Side-chain substitutions in a nanobody against an ACT domain-containing protein

The target was an ACT domain-containing protein from Atribacterota, possibly a single domain of it: MKQISVFLENKPGSLHAVLTKLKEWNINLRALSLADTADFGVLRFIVEKPEQLVEQLRKENFTATLTEILVVGVDDRPGGLSQIVEVLTLNSISIEYLYAFVSPEGQKAYVVMRVEDVQRASNILREAQASLLDDINI

The starting binder was a 118-residue nanobody: QVQLQESGGGLVQAGGSLRLSCAASGSTSSIEYMGWYRQAPGKEREFVAAIIADGYTNYADSVKGRFTISRDNAKNTVYLQMNSLKPEDTAVYYCAVLTASSIYESYWGQGTQVTVSS

Predicted structure:
């Protein structure tokens, strides 16, 4: 699946400017993460039509790109995430970062993961019977 | 850790050209963003240009059409070709990179002076 990444200077109004455009375009964010340093931020999020949205953001002069990621369903209970991480660790797959969200009904948790080899990680997780979201609308 | 080495600054007459280079070394495999910033005396640092890992480029309005950012991925080096230079372009130019990790990290060079005489 594809994540949108927007690179921001860490100045007043930078995040608000992106969120204002997303609101104006009536974009439904499924998941959101902000990584932040003293000088920069990276806004990461999941949407239904990421290729269309990244082009809209670029037309508005945002520094935006698509990143390939995994979305894995986990039980919303203790140990749900650690099971997935253990499978990847045993297969020597490093996770660059992750963030989570809960379904609108509140009963299912999803984890967005960035890994270097998305296809290999996807195959490993499917063999371990993990609930992967792949080629679907979120 | 990422180390950045800038070069290519100097004194040039208005209308002239310079090419800045920024070579990244160290743990470079996770670099997603490389950019140029500048700071004139008594002013805040401002964005000039950036290039992302997929090749997309973005420019400040004040330099669009005059400056070109490019990247050599094999050398982890970003370039800023500066044409039609103006006295207003006089500043210290800084290279910056951002890495993709769970701890989001930014790295800065020490800067290179560009002076444009009228």
């Amino acid at each position: 699946m594809k994540q949108i990444s927007v690179f921001l200077e860490n100045k007043p109004g930078s995040l608000h400017a992106v969120l204002t455009k997303l609101k104006e375009w009536n974009i439904n964010l499924r998941a959101l993460s902000l990584a932040d340093t003293a000088d920069f931020g990276v806004l990461r999020f999941i949407v239904e039509k990421p290729e269309q949205l990244v082009e809209q953001l670029r037309k508005e002069n945002f520094t935006a790109t698509l990143t390939e990621i995994l979305v894995v369903g986990v039980d919303d209970r203790p140990g749900g995430l650690s099971q997935i991480v253990e499978v990847l660790t045993l297969n020597s797959i490093s996770i660059e970062y992750l963030y989570a969200f809960v379904s609108p009904e509140g009963q299912k948790a999803y984890v967005v993961m960035r890994v270097e080899d998305v296809q290999r990680a996807s195959n490993i997780l499917r063999e371990a019977q993990a609930s992967l979201l792949d080629d679907i609308n979120i | 850790q990422v180390q950045l080495q800038e070069s290519g600054g100097g004194l040039v007459q208005a209308g002239g050209s310079l090419r800045l280079s920024c070579a990244a070394s160290g743990s470079t495999s996770s670099i997603e963003y490389m950019g140029w910033y500048r700071q004139a005396p008594g002013k805040e640092r401002e964005f000039v240009a950036a290039i992302i890992a997929d090749g997309y480029t973005n420019y400040a309005d004040s330099v669009k059409g005059r400056f070109t950012i490019s990247r050599d991925n094999a050398k982890n080096t970003v370039y800023l070709q500066m044409n039609s230079l103006k006295p207003e372009d006089t500043a210290v130019y800084y290279c910056a990179v951002l890495t993709a990790s769970s701890i989001y990290e930014s790295y800065w060079g020490q800067g290179t002076q560009v002076t444009v005489s009228s």

The site comprised target strands bearing Phe7, Phe40, Thr65, Glu96 and Tyr97, loops carrying Thr37, Asp39 and Thr63, and Arg58 on a helix. Residues are numbered sequentially along each chain, not by an antibody scheme. All structures and binding effects described here were computed rather than measured. Each design placed substitutions in the best binder so far, the incumbent; contact partners belong to the target unless stated otherwise.

Computationally, the binder carrying tyrosine 56 to leucine (CDR2) and serine 101 to glutamate (CDR3) bound far less favorably than the incumbent. Leu56 still lay against target Arg58, but without a ring to face the guanidinium. Glu101 grazed the similarly charged Glu96, and binder Ile52 left Thr63. Either substitution could have been responsible.

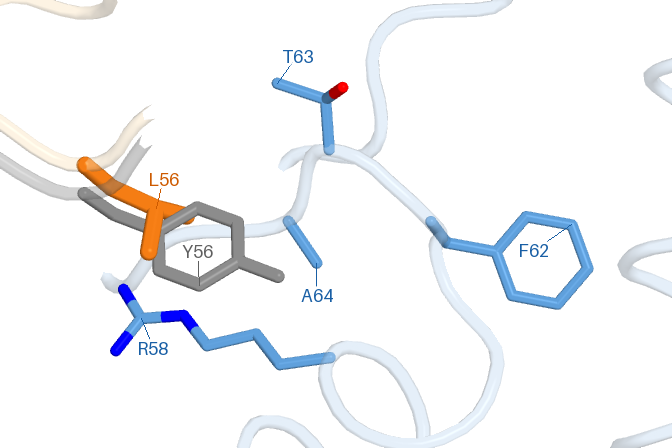
Tyrosine 56 to leucine near target Arg58 and Thr63, with the old side chain gray, the new orange and target residues blue. These views use one predicted model apiece and draw its polar contacts as dashes; the description keeps to bonds found in a majority of the models.

With isoleucine 52 to arginine (CDR2) and serine 106 to alanine (CDR3), much predicted affinity was lost. Ile52 had rested on target Phe7, Thr63 and Thr65, and Ser106 on Phe40. The variant could not be placed reliably; a long, charged side chain may have suited that uncharged patch poorly.

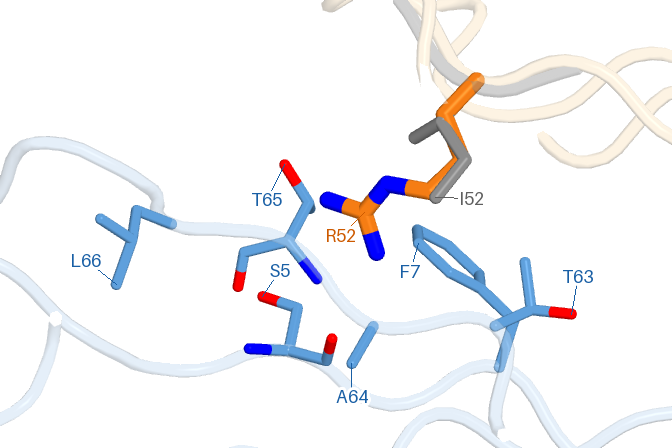
Isoleucine 52 to arginine, laid onto the earlier pose, near target Phe7, Thr63 and Thr65.

The substitutions tyrosine 33 to tryptophan (CDR1) and leucine 98 to arginine (CDR3) were together neutral for predicted affinity. Trp33 kept target Phe7 and exchanged Thr63 for Phe40. Arg98 kept Phe40 and gave up Phe7, gaining a salt bridge with Glu9 and backbone hydrogen bonds. Packing lost by binder Ala96 and Tyr104 may have offset these gains, and the incumbent stayed.

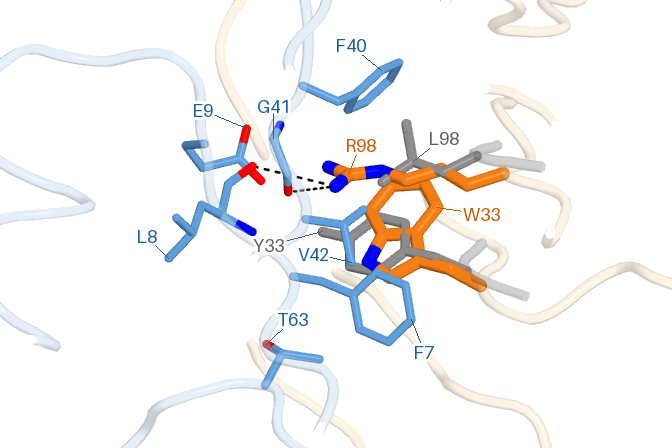
Tyrosine 33 to tryptophan and leucine 98 to arginine near target Phe7, Glu9 and Phe40.

For tyrosine 56 to phenylalanine with asparagine 58 to leucine, both in CDR2, predicted affinity was lower than the incumbent's. Phe56 preserved the contact with target Arg58. Leu58 touched Asn61 and Thr63 but could not reproduce asparagine's hydrogen bonds to them, a plausible cost, although the tyrosine hydroxyl vanished too.

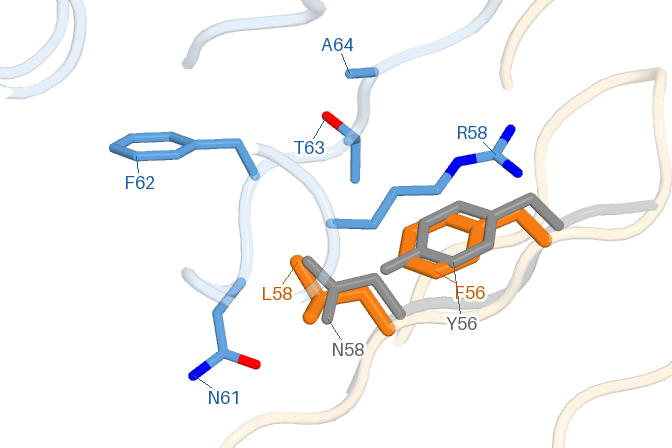
Tyrosine 56 to phenylalanine and asparagine 58 to leucine near target Arg58, Asn61 and Thr63.

The computed verdict on aspartate 54 to glutamate (CDR2) with alanine 100 to aspartate (CDR3) was steady binding. The longer Glu54 retained the salt bridge to target Arg58 and the hydrogen bond to Thr65. Asp100 paired with Arg44 and Arg114, which alanine could not do, yet the incumbent stood. Exposed salt bridges often barely repay their desolvation.

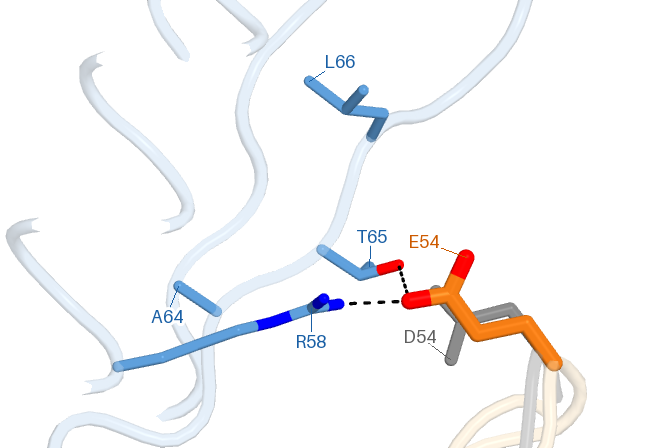
Aspartate 54 to glutamate near target Arg58 and Thr65.

In the model, the binder carrying serine 102 to proline (CDR3) bound comparably to the incumbent and was not kept. Ser102 had touched target Tyr97 and shared a backbone hydrogen bond with Glu96. Proline, which lacks an amide hydrogen, held no lasting contact, suggesting that these interactions were dispensable.

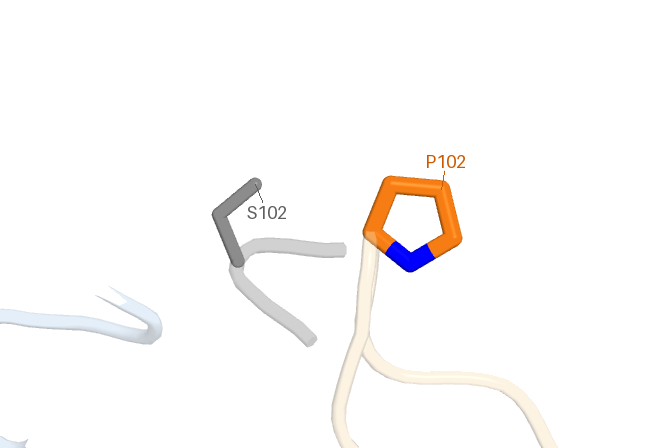
Serine 102 to proline, with the old binder laid onto the new pose and no target residue close enough to draw.

As a result of glutamate 32 to tryptophan (CDR1) and serine 106 to arginine (CDR3), predicted affinity fell. Trp32 spread over target Phe7, Val42 and Thr65 but forfeited the salt bridge to Arg114, while Arg106 paired with Glu9 and Asp39. The pose moved, separating binder Ile52 from Phe7 and Asp54 from Thr65, so the added bulk may have disrupted more than it supplied.

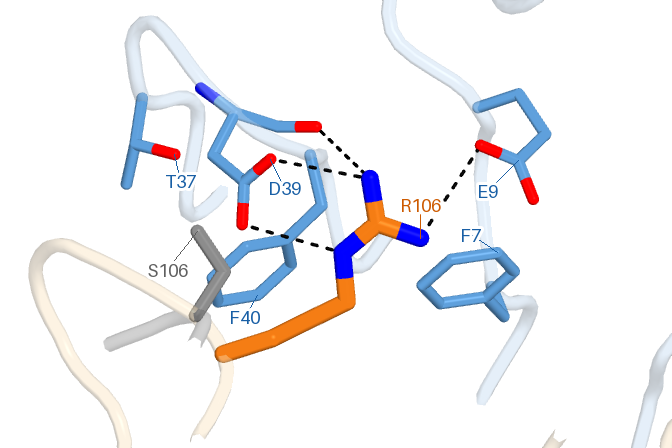
Serine 106 to arginine near target Glu9, Asp39 and Phe40.

The CDR3 substitutions serine 101 to leucine and serine 102 to glycine left predicted affinity essentially unchanged, and the incumbent remained. Ser101 had only brushed the target, and leucine found no stable partner. Gly102 lost Tyr97 but kept the backbone bond to Glu96, which needs no side chain.

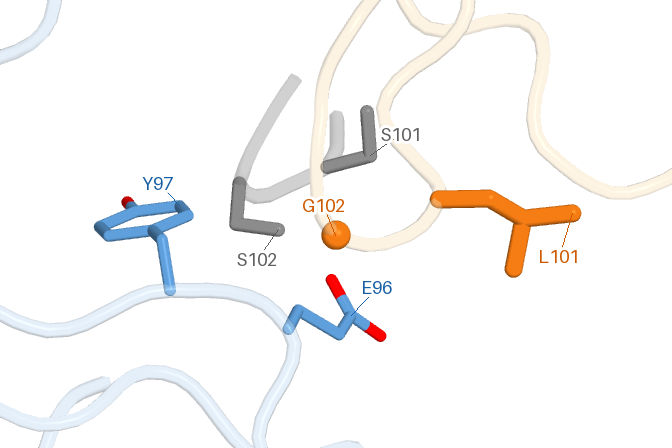
Serine 101 to leucine and serine 102 to glycine near target Glu96 and Tyr97.

For tyrosine 33 to glutamate (CDR1) with serine 102 to aspartate (CDR3), modelled affinity was lower. Glu33 lost target Thr63 and set a charge beside Phe7. Asp102 lost Tyr97 but retained its backbone bond to Glu96. Since position 102 had tolerated proline and glycine, the missing ring was the likelier cause, though repulsion from Glu96 remained possible.

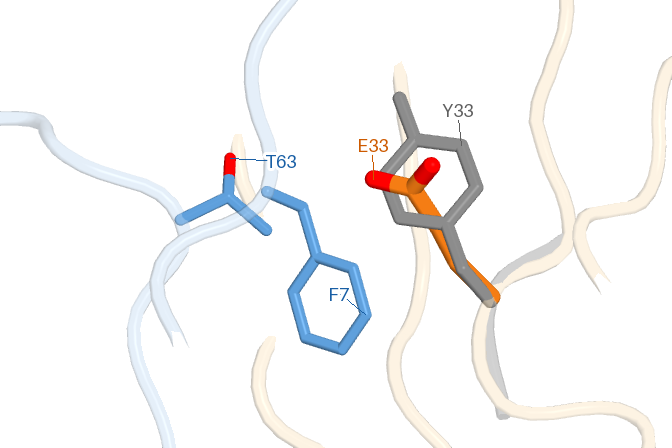
Tyrosine 33 to glutamate near target Phe7 and Thr63.

The computed verdict on glutamate 32 to tyrosine with tyrosine 33 to valine, both in CDR1, was greatly worsened binding. No dependable pose emerged. Both original residues had lain against target Phe7, and the pair removed the acid that engaged Arg114 and the ring that reached Thr63; their separate costs were unresolved.

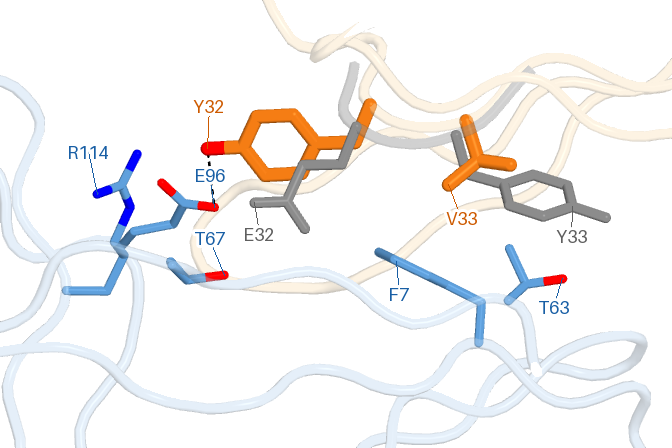
Glutamate 32 to tyrosine and tyrosine 33 to valine near target Phe7, Thr63 and Arg114.

Computationally, the binder carrying isoleucine 52 to glutamate (CDR2) and leucine 98 to phenylalanine (CDR3) bound much less favorably. Its placement was uncertain. Two aliphatic contacts with target Phe7 had been replaced at once, and either a buried charge or a crowded ring could have been at fault.

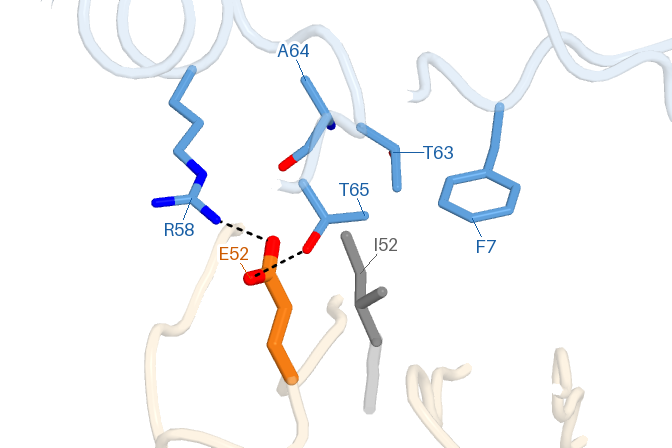
Isoleucine 52 to glutamate near target Phe7, Thr63 and Thr65.

With serine 106 to tyrosine in CDR3, predicted affinity was neither gained nor lost. Serine had touched only target Phe40; tyrosine also reached Thr37 and hydrogen-bonded to Asp39. The position evidently had room for a ring, but the incumbent was retained.

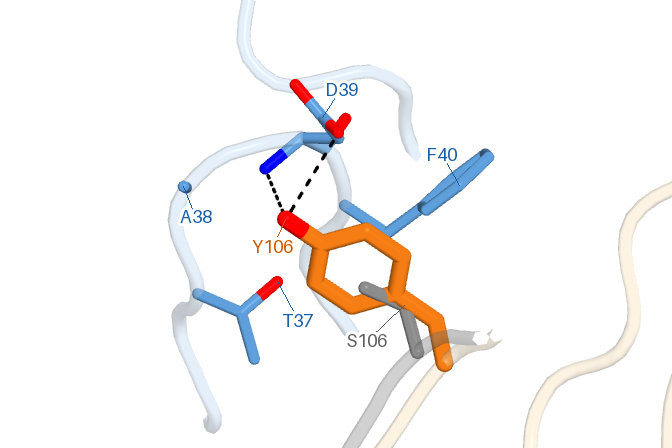
Serine 106 to tyrosine near target Thr37, Asp39 and Phe40.

The serine 106 to glutamine substitution enhanced predicted affinity, and this design became the incumbent. Gln106 lay along the target from Thr37 to Phe40, hydrogen-bonding to Thr37, Asp39 and the backbone of Ala38 and Asp39. A flexible amide, both donor and acceptor, probably matched this polar loop better than short serine or rigid tyrosine. Binder Tyr104 meanwhile shifted from Thr37 to Arg44.

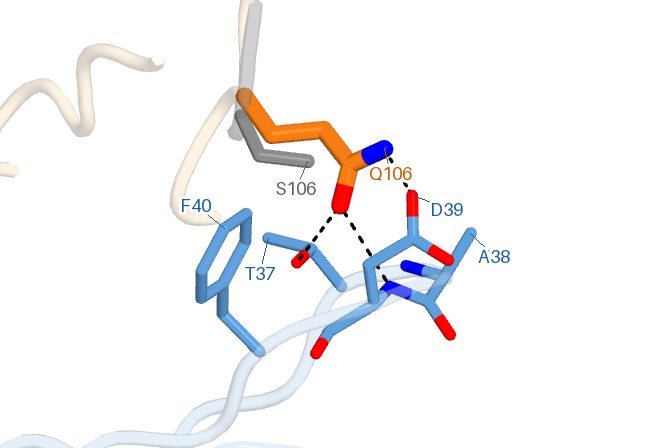
Serine 106 to glutamine near target Thr37, Ala38, Asp39 and Phe40.

For tyrosine 104 to leucine with glutamine 106 to glutamate, both in CDR3, predicted affinity was higher, and both were carried forward. Leu104 kept target Ala35 and Val42, exchanging Arg44 for Asp36 and Thr37. Glu106 still bonded to Thr37 and the Asp39 backbone, but made fewer hydrogen bonds and approached the like charge of Asp39. A snugger leucine may have outweighed this, though neither was tested alone.

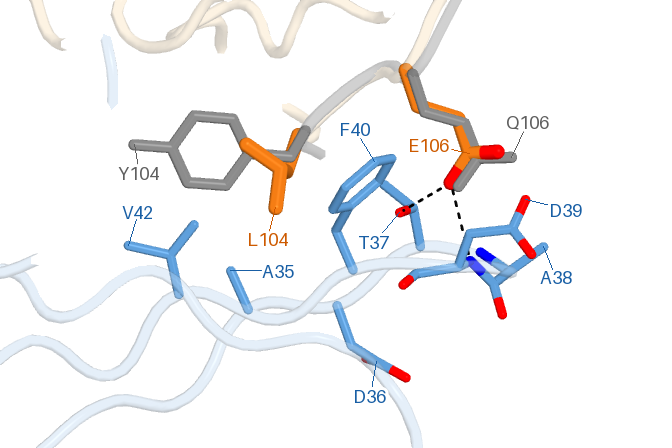
Tyrosine 104 to leucine and glutamine 106 to glutamate near target Ala35, Thr37, Asp39 and Val42.

The computed verdict on leucine 98 to arginine, now alone, was worsened binding. This CDR3 residue again traded target Phe7 for a salt bridge with Glu9. Binder Tyr37 and Ala96 left Phe40, and binder Arg45 lost its pairing with Asp39. The new bridge apparently did not repay these losses; the earlier neutral result had involved Trp33 and a different CDR3.

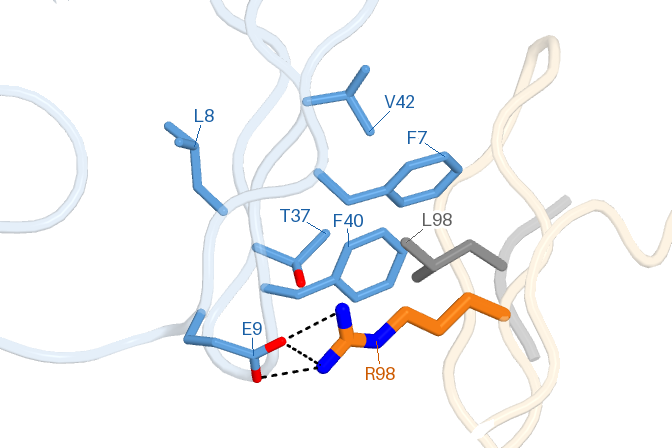
Leucine 98 to arginine near target Phe7, Glu9 and Phe40.

In the model, the binder carrying tyrosine 56 to glutamine (CDR2) bound less favorably than the incumbent. Gln56 still touched target Arg58, so the contacts alone did not explain the decline. Tyrosine's broad ring may offer a cation–π interaction that glutamine cannot.

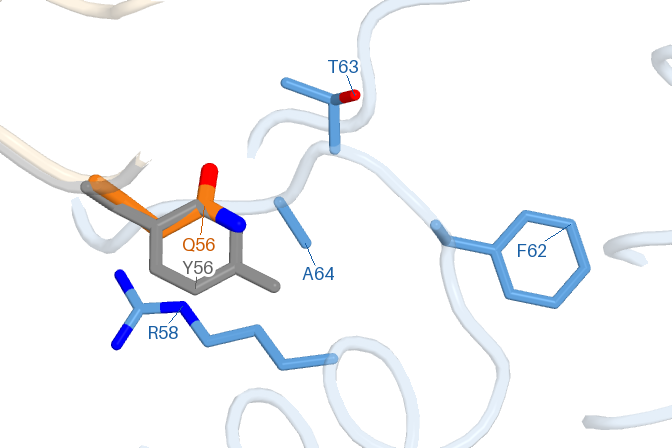
Tyrosine 56 to glutamine near target Arg58.

As a result of alanine 100 to serine and isoleucine 103 to threonine in CDR3, predicted affinity was gained, giving a new incumbent. Both positions had been largely idle. Ser100 now hydrogen-bonded to target Glu96, Thr103 bonded through its backbone to Arg44 and Glu96, and both touched Tyr97. Binder Ser102 gave up its bond to Glu96, while Ser29 and Ser30 reached Glu116 and Glu96, respectively. Together, the small polar residues seemingly reseated the loop.

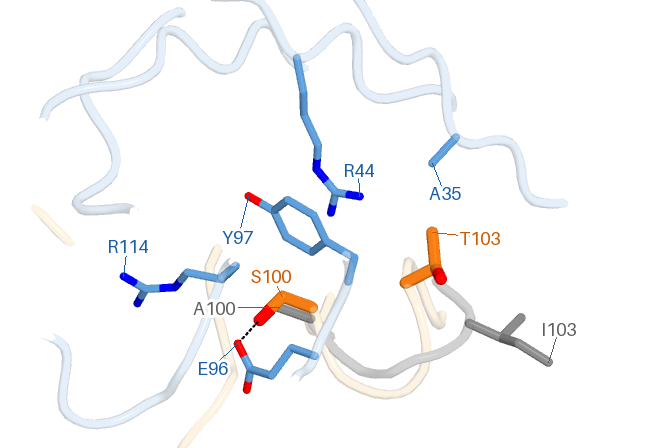
Alanine 100 to serine and isoleucine 103 to threonine near target Arg44, Glu96 and Tyr97.

The substitutions tyrosine 33 to valine (CDR1) and serine 100 to arginine (CDR3) sharply reduced predicted affinity. Val33 kept target Phe7 but lost Thr63. Arg100 paired with Glu96 but approached the positive Arg114, and binder Ser29, Ser30 and Thr103 each lost a hydrogen bond. Both the missing ring and the disturbed network may have contributed.

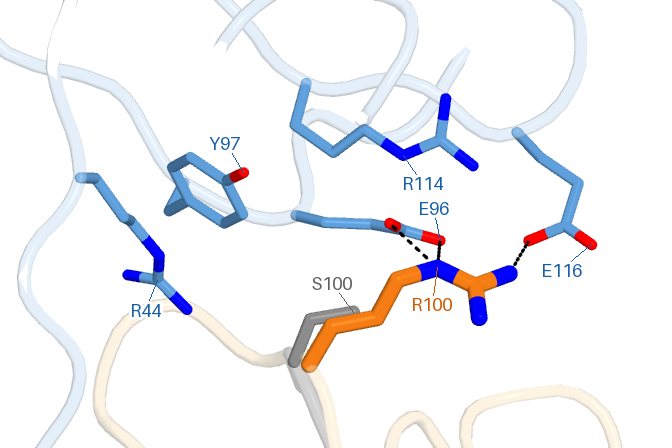
Serine 100 to arginine near target Arg44, Glu96 and Arg114.

The best design carried Ser100, Thr103, Leu104 and Glu106. It was predicted, with a confidently modelled interface, to bind far better than the starting nanobody: QVQLQESGGGLVQAGGSLRLSCAASGSTSSIEYMGWYRQAPGKEREFVAAIIADGYTNYADSVKGRFTISRDNAKNTVYLQMNSLKPEDTAVYYCAVLTSSSTLEEYWGQGTQVTVSS

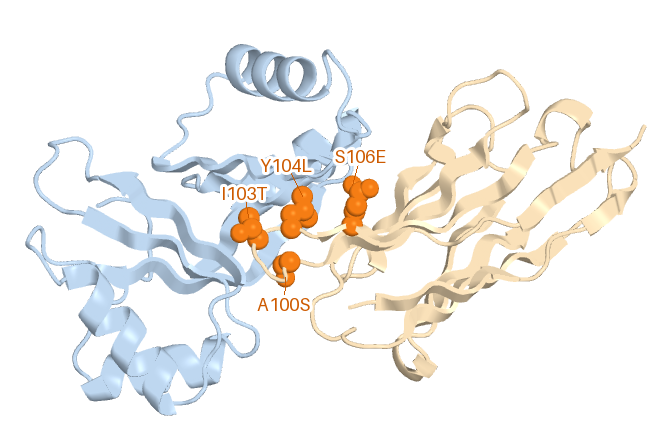
The final complex, with the target pale blue, the binder pale orange and side chains differing from the start as orange spheres.

The predictions favored covering target Phe7 and Phe40 with an aromatic residue at binder position 33 and aliphatic Ile52 and Leu98, supported by framework Tyr37 and Trp108. Around target Arg58 and Thr63, they favored Tyr56, an acid at 54 and the hydrogen-bonding Asn58; Glu32 was also best retained. Gains came from CDR3: glutamine at 106, or glutamate together with Leu104, against the Thr37 loop, and small hydroxyl-bearing residues at 100 and 103 beside Glu96 and Tyr97. Position 102 was permissive. Designs that charged position 52, removed the ring at 33 or replaced Tyr56 were disfavored, although most contained a second substitution. Extra salt bridges brought no predicted gain, and were best avoided where they displaced existing packing.